Redesigning a minibinder for a barn swallow protein

The target is a dUTPase-like domain-containing protein from Hirundo rustica rustica.

Target sequence, possibly a single domain: MEIYGDLLSRLAASTLGSAGVDVCTAESVVIDSDKIHKVPLDAFGPLGDGMSAFLMGRSSATIQGIMVHLGLIDADFSGQIHAMVSTPTPPLTIPKGTQIAQLVPFKSSVSRTEDRS

Starting binder sequence: MDEDDEDDEDRYERIIEKFQRVFDDQKRQLRRIVRYLKEQGKEEDEEDIEALYDYLARQLDEQYDAFVMRYR

A model of the two together, with the target as the first chain:
């Protein structure tokens, strides 16, 4: 049972992207200043079938002082997905495997790269 | 005079303002991207795109509210 396959099934049947897919930190990180830190996640692009996604935070993580900045993952992005994270209360340690963000995939005929020209 | 509490209160206020500006900017960016998607997409997809926007905007609002309530 693949997470990507289940996600694609939900979006292939509808463009309603109404549920996010939880993603976790891929390693333990320390946010030791009020600057934005890149935090690697346990998800990789491409998402499949030309899907793009918004990467955004979760209220449960935000309450802990983990602010995830909105990002856009293009359909042709290849590589490990990173979250841009800050905290109002440094220092903050985020253990490996913490659900700090969600991917909200959507099918977009417009987000395709110029490589399709 | 132990006024260190006042300094901490000012620090929290600045932190909250910084995140408020970030959330406002992200919400504005989300609106611009969604409008672009609606203009480039099919008319039949408009309700789906609007539902996506509503969901994402509510998520941002909930994160902002949780943040402000936690740190006030």
């Amino acid at each position: 049972m693949e997470i990507y396959g289940d996600l694609l099934s939900r979006l292939a049947a509808s463009t309603l992207g109404s549920a996010g897919v939880d993603v976790c930190t891929a390693e333990s990180v320390v946010i030791d200043s009020d600057k934005i830190h890149k935090v690697p996640l346990d998800a990789f692009g491409p998402l499949g079938d030309g899907m793009s996604a918004f990467l955004m935070g979760r209220s449960s993580a935000t309450i802990q002082g983990i602010m995830v900045h909105l990002g856009l993952i293009d359909a042709d992005f290849s590589g490990q997905i990173h979250a841009m994270v800050s905290t109002p209360t440094p220092p903050l340690t985020i253990p490996k495997g913490t659900q700090i963000a969600q991917l909200v995939p959507f099918k977009s005929s417009v987000s395709r790269t110029e490589d399709r020209s | 005079m132990d006024e260190d509490d006042e300094d901490d209160e000012d620090r929290y206020e600045r932190i909250i303002e910084k995140f408020q500006r970030v959330f406002d900017d992200q919400k504005r960016q989300l609106r611009r991207i969604v409008r672009y998607l609606k203009e480039q997409g099919k008319e039949e997809d408009e309700e789906d795109i609007e539902a996506l926007y509503d969901y994402l905007a509510r998520q941002l609002d909930e994160q902002y509210d949780a943040f402000v309530m936690r740190y006030r």

All structures here are computed, and the effect of each substitution is inferred from those predictions rather than measured.

The first trial makes two substitutions in the binder, Arg70Lys and Tyr71Glu, and predicted binding is about the same. Lysine keeps arginine's contact with the target's Ile63 and adds a hydrogen bond to its backbone, while glutamate gives up the tyrosine's packing against the target's Pro88 and Thr89. The gain and loss may cancel, or neither may matter much. The starting sequence remains the working design.

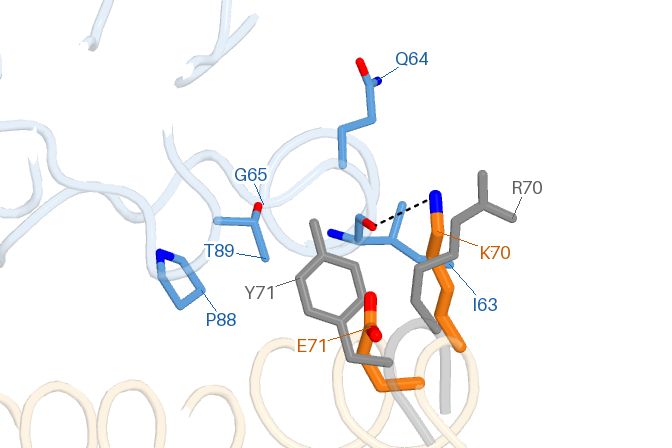
Arg70Lys and Tyr71Glu near the target's Ile63, Pro88 and Thr89, with old side chains in gray, new ones in orange and target residues in blue. Here and below, any dashes link polar atoms that lie close in one sampled model; the text goes by what most predictions agree on, which may be fewer bonds.

Tyr55His, in the binder's second helix, also leaves predicted affinity essentially unchanged. Tyrosine lies against the target's Ser18 and Val104 and hydrogen-bonds to Gln102, whereas the smaller histidine makes no consistent contact. Those interactions seem dispensable, but removing them brings no benefit, so the substitution is not kept.

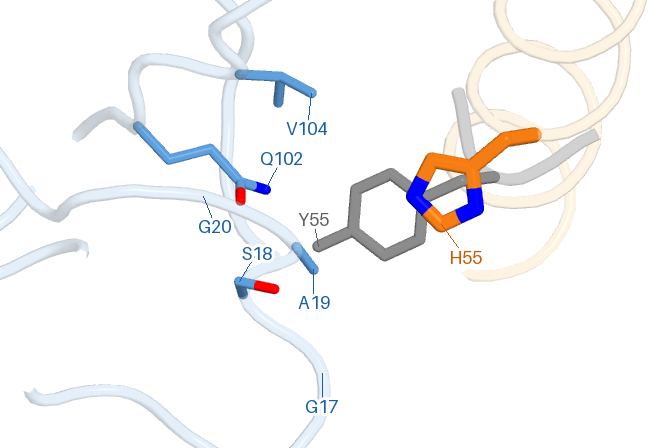
Tyr55His beside the target's Ser18, Gln102 and Val104.

With Val22His, in the first helix, the binder is predicted to bind more tightly. Both side chains rest on the target's Met67 and His69, so the partners alone do not explain the gain. A flat, polar ring may suit this mixed surface better than a small branched hydrocarbon. Nearby, the binder's Ile15, Lys18 and Phe19 pick up contacts with the target's Thr89, Pro88 and Thr62, respectively, though some contacts elsewhere fade. His22 enters the working design.

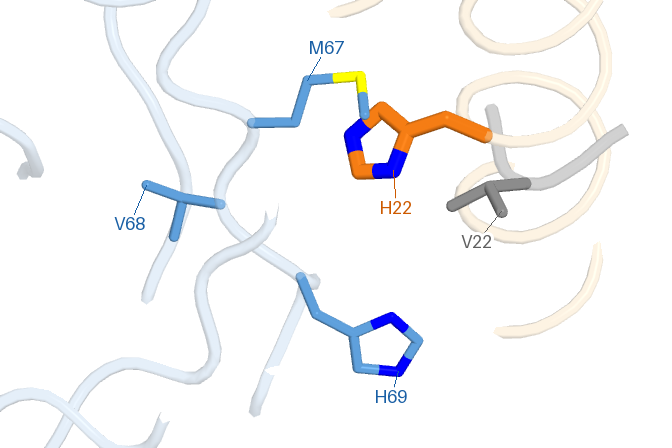
Val22His with the target's Met67, Val68 and His69.

Pairing Leu60Ile with Gln63Asn makes predicted binding weaker. The binder's Leu60 packs against the target's Met56, which isoleucine only grazes. Its Gln63 lies along the target's Gly57, Arg58, Ser59 and Thr62, hydrogen-bonding to the Gly57 backbone and to Thr62. Asparagine, one carbon shorter, touches only Ser59. Either loss could be responsible, and both substitutions are dropped.

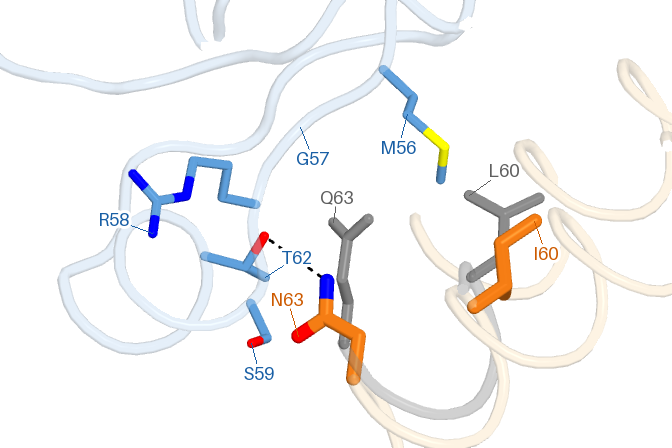
Leu60Ile and Gln63Asn near the target's Met56, Gly57, Ser59 and Thr62.

The next trial, Ile15Leu with Gln63Ala, is expected to reduce affinity. Leucine holds on to the target's Pro88 but loses Thr89. Alanine, like asparagine, reaches only Ser59, and its methyl side chain cannot hydrogen-bond. This again suggests that binder position 63 needs reach and polarity, although the leucine may share the blame. Neither is retained.

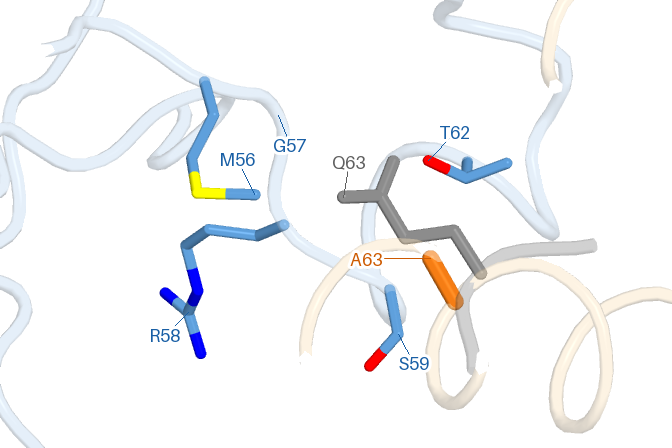
Gln63Ala beside the target's stretch from Met56 to Ser59, and Thr62.

When Leu52Glu and Leu60Phe go in together, predicted affinity decreases sharply. The binder's Leu52 sits against the target's Phe54 and Phe106, while glutamate merely brushes Phe54. A carboxylate is costly to take out of water and a poor partner for these nonpolar rings. Phenylalanine at binder position 60 keeps the target's Met56 and adds Leu70, but its bulk could also disturb the fit. The pair is discarded.

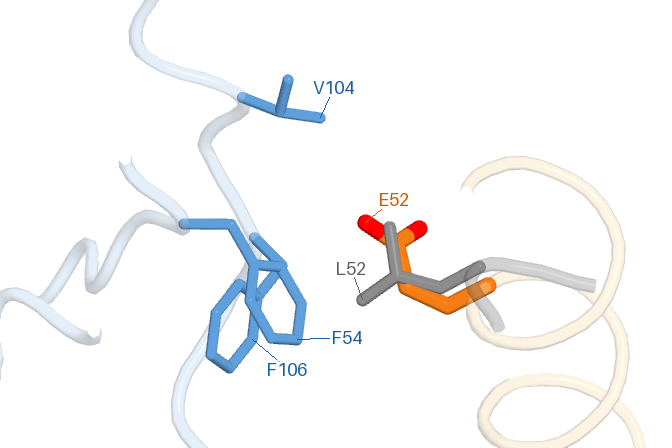
Leu52Glu with the target's Phe54, Val104 and Phe106.

Combining Tyr55Arg and Leu56Val makes predicted binding stronger. Arginine trades the tyrosine's packing on the target's Ser18 and Val104 for glancing contacts with those residues and with Ser14, Gly17 and Pro105. Valine stays on the target's Phe54 and Met56 but no longer reaches Val104. The packing gets lighter, so these contacts offer no clear reason for the improvement, and neither substitution can be credited alone. Both join the working design.

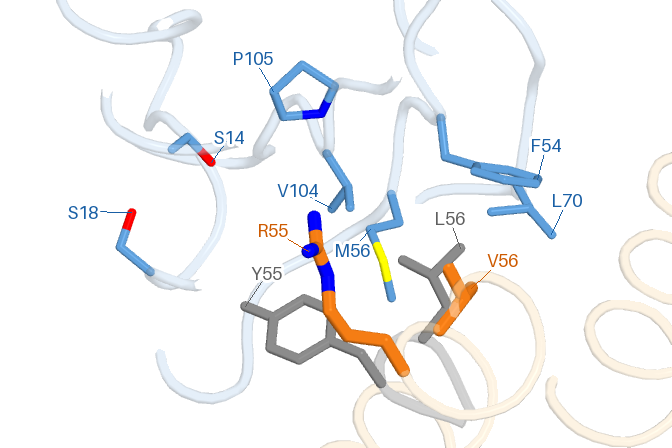
Tyr55Arg and Leu56Val among the target's Ser18, Phe54, Met56, Val104 and Pro105.

Glu39Asp with Gln59Glu has little effect on predicted affinity. Binder position 39 stays clear of the target with either side chain. At position 59, glutamate has nearly the same shape as glutamine and still leans on the target's Met56, but the hydrogen bond to the target's Gln102 disappears. That bond apparently contributes little. The working design stays as it is.

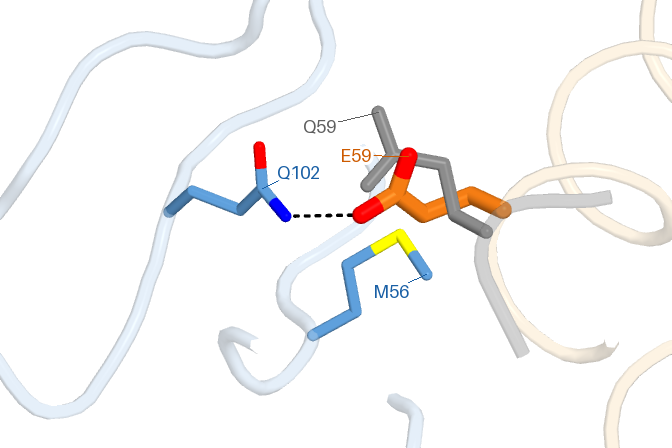
Gln59Glu next to the target's Met56 and Gln102.

A variant carrying Lys18Met and Leu52Gln is predicted to bind more weakly. Methionine still touches the target's Pro88 but cannot reproduce lysine's hydrogen bond to its backbone. Glutamine keeps the target's Phe106 and loses Phe54. Both polar replacements for the binder's Leu52 have now accompanied a decline, which fits a preference for a hydrophobic residue there, though neither was tried alone. These substitutions are set aside.

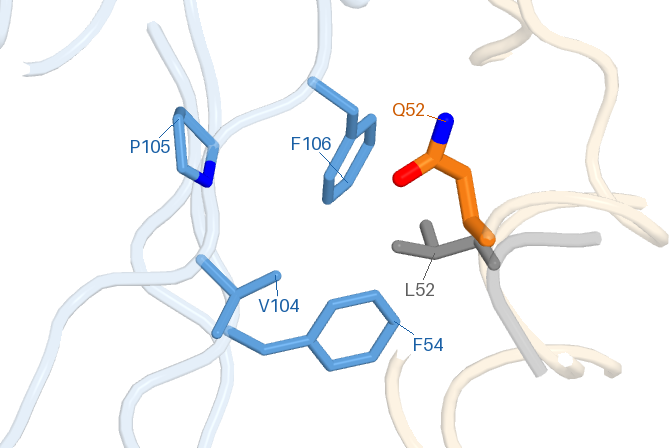
Leu52Gln near the target's Phe54 and Phe106.

Gln63Tyr, on its own, decreases predicted affinity. The ring covers the target's Gly57, Arg58 and Ser59 as glutamine does, but the hydrogen bonds to Gly57 and Thr62 are gone, as is the one between the binder's Gln59 and the target's Gln102. Covering this loop is apparently not enough, and the tyrosine hydroxyl probably sits too far out to replace the amide. Glutamine stays.

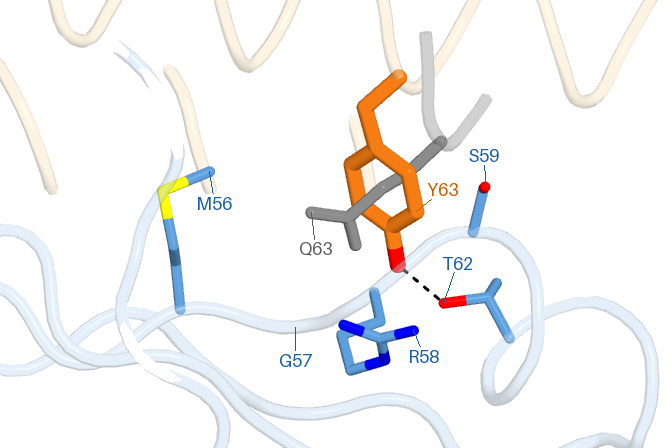
Gln63Tyr against the target's Gly57, Arg58, Ser59 and Thr62.

After Ile33Phe and Glu62Ile, the binder is predicted to bind about as tightly as before. Phenylalanine meets the same target residues as isoleucine: Phe54, Leu70, Gly71 and Leu72. Binder position 62 only skims the target's Ser59, whether charged or nonpolar. The hydrophobic patch seems to accept a larger side chain without rewarding it, and neither substitution is adopted.

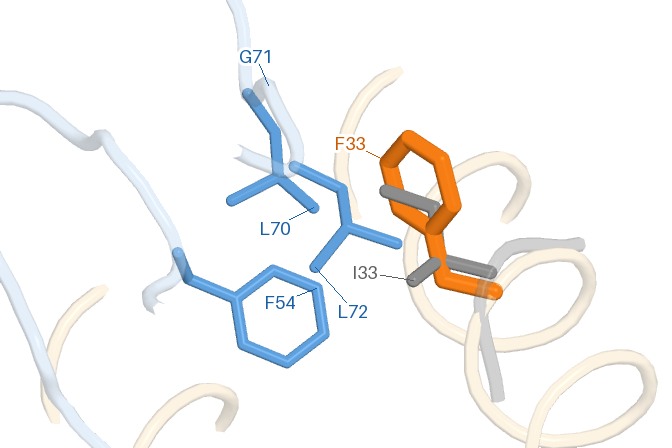
Ile33Phe with the target's Phe54, Leu70, Gly71 and Leu72.

Lys42Gln, in the loop between the binder's helices, makes no appreciable difference to predicted binding. Lysine has only a marginal contact with the target's Ser109, and glutamine has no lasting one, so there seems to be little to lose. The working design keeps its lysine.

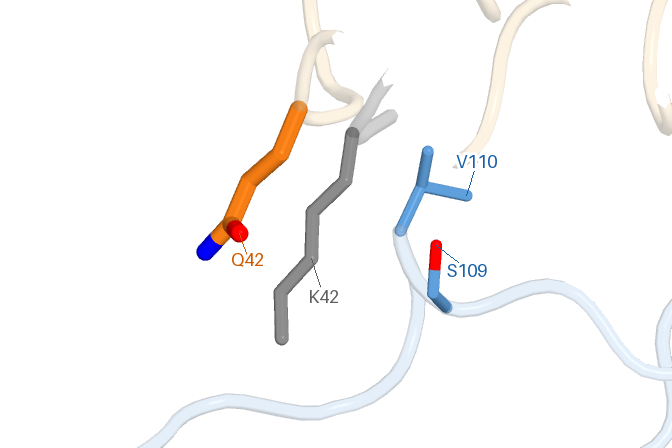
Lys42Gln near the target's Ser109 and Val110.

Gln59Gly together with Gln63Tyr is expected to reduce affinity greatly. Tyrosine again covers the target's loop, now touching Thr62 as well, without glutamine's hydrogen bonds. Glycine loses the bond to the target's Gln102 and almost all contact with Met56. The drop exceeds that for Gln63Tyr alone, which implicates the glycine, probably through lost packing and its tendency to destabilize helices. Both are rejected.

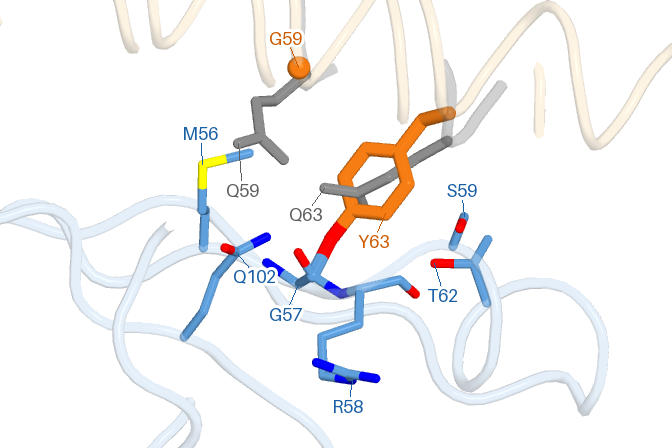
Gln59Gly and Gln63Tyr near the target's Met56, Gly57, Thr62 and Gln102.

With His22Gly and Gln59Tyr, predicted binding is much weaker. Glycine removes the ring that lay on the target's Met67 and His69, leaving only a faint touch on Met67, and it may loosen the first helix. Tyrosine exchanges the hydrogen bond to the target's Gln102 for one to the Ser18 backbone and packs on Met56 and Val104. The glycine is the likelier culprit, but this trial cannot separate them, and neither goes forward.

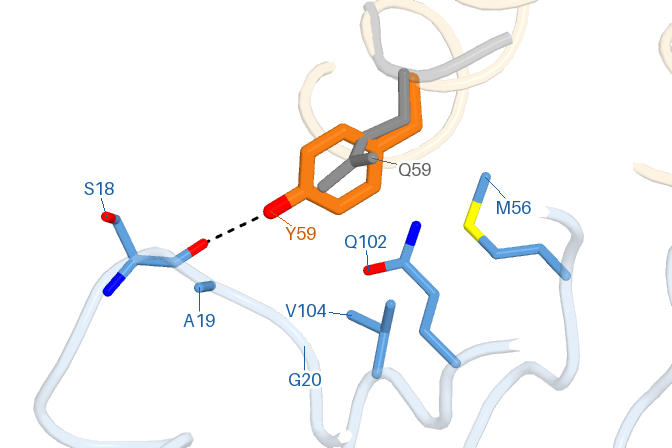
Gln59Tyr with the target's Ser18, Met56, Gln102 and Val104.

Introducing Glu44Arg and Gln63His increases predicted affinity. In the binder's loop, glutamate makes no stable contact, whereas the longer arginine reaches the target's Ser108 and hydrogen-bonds to it. Histidine preserves glutamine's packing along the target's Gly57, Arg58 and Ser59 and its hydrogen bond to Thr62, while the backbone bond moves from Gly57 to Ser59. Its ring nitrogens seem to sit where asparagine, alanine and tyrosine offer no bonding group. Either substitution could drive the gain, and the working design takes both.

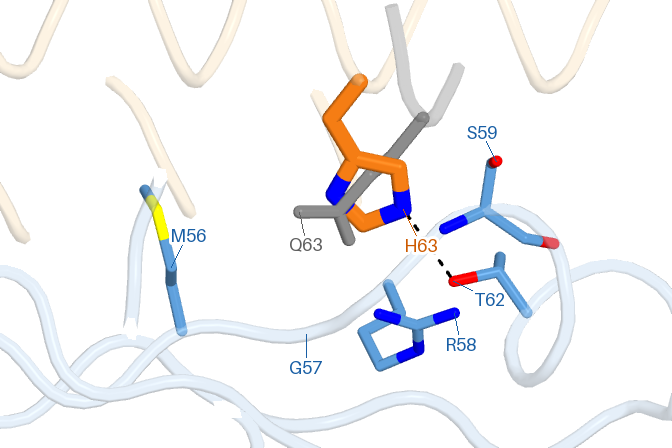
Gln63His beside the target's Gly57, Arg58, Ser59 and Thr62.

Glu43Asp with Phe67Tyr is predicted to weaken binding. Neither acidic residue at binder position 43 engages the target. Phenylalanine packs on the target's Thr62 and Ile63, while tyrosine keeps just a light contact with Ile63. Hydrogen bonds from the binder's His63 to the target's Thr62, and from its Arg55 to the target's Pro105 backbone, also vanish. The added hydroxyl may push the ring out of place, though an effect of the aspartate cannot be excluded. Both are left out.

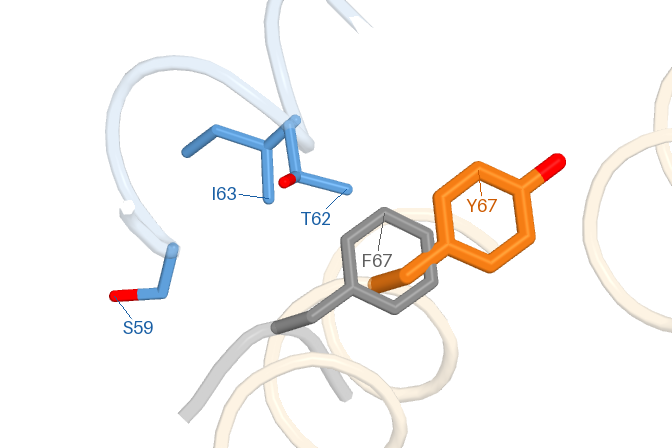
Phe67Tyr near the target's Ser59, Thr62 and Ile63.

The best design overall carries Val22His, Glu44Arg, Tyr55Arg, Leu56Val and Gln63His. It is predicted to bind far more tightly than the starting binder, and its interface is modelled with confidence.

Final binder sequence: MDEDDEDDEDRYERIIEKFQRHFDDQKRQLRRIVRYLKEQGKERDEEDIEALYDRVARQLDEHYDAFVMRYR

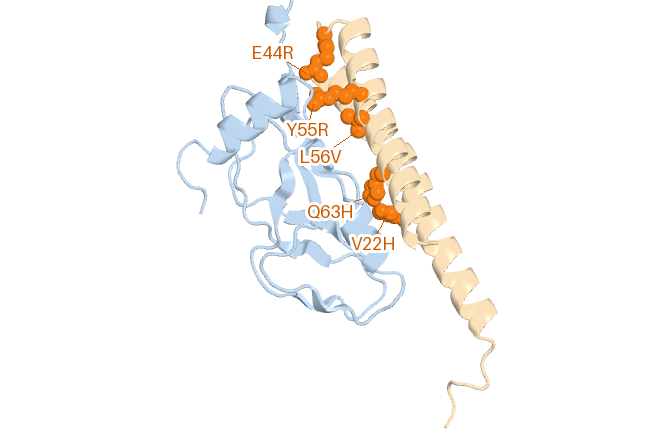
The final complex, with the target in pale blue, the binder in pale orange and side chains that differ from the start as orange spheres.

Against this target, the predictions favor a hydrophobic center, with the binder's Leu30, Ile33, Leu37, Leu52, Val56 and Leu60 covering the target's Phe54, Met56, Leu70, Leu72 and Phe106. At the other end, the binder's Ile15 and Phe19 meet the target's Pro88, histidine at binder position 22 suits the surface around Met67, and phenylalanine at position 67 fits against Thr62 and Ile63. Binder position 63 appears to need a medium-sized polar side chain, glutamine or histidine, that bonds to both the target's Thr62 and the neighboring loop backbone. Arginines at binder positions 44 and 55 add peripheral hydrogen bonds, though each arrived with a partner substitution.

The predictions discourage tyrosine at binder position 63 and glycine at 59. On evidence from paired substitutions only, they also argue against short side chains at 63, polar ones at 52, glycine at 22 and tyrosine at 67.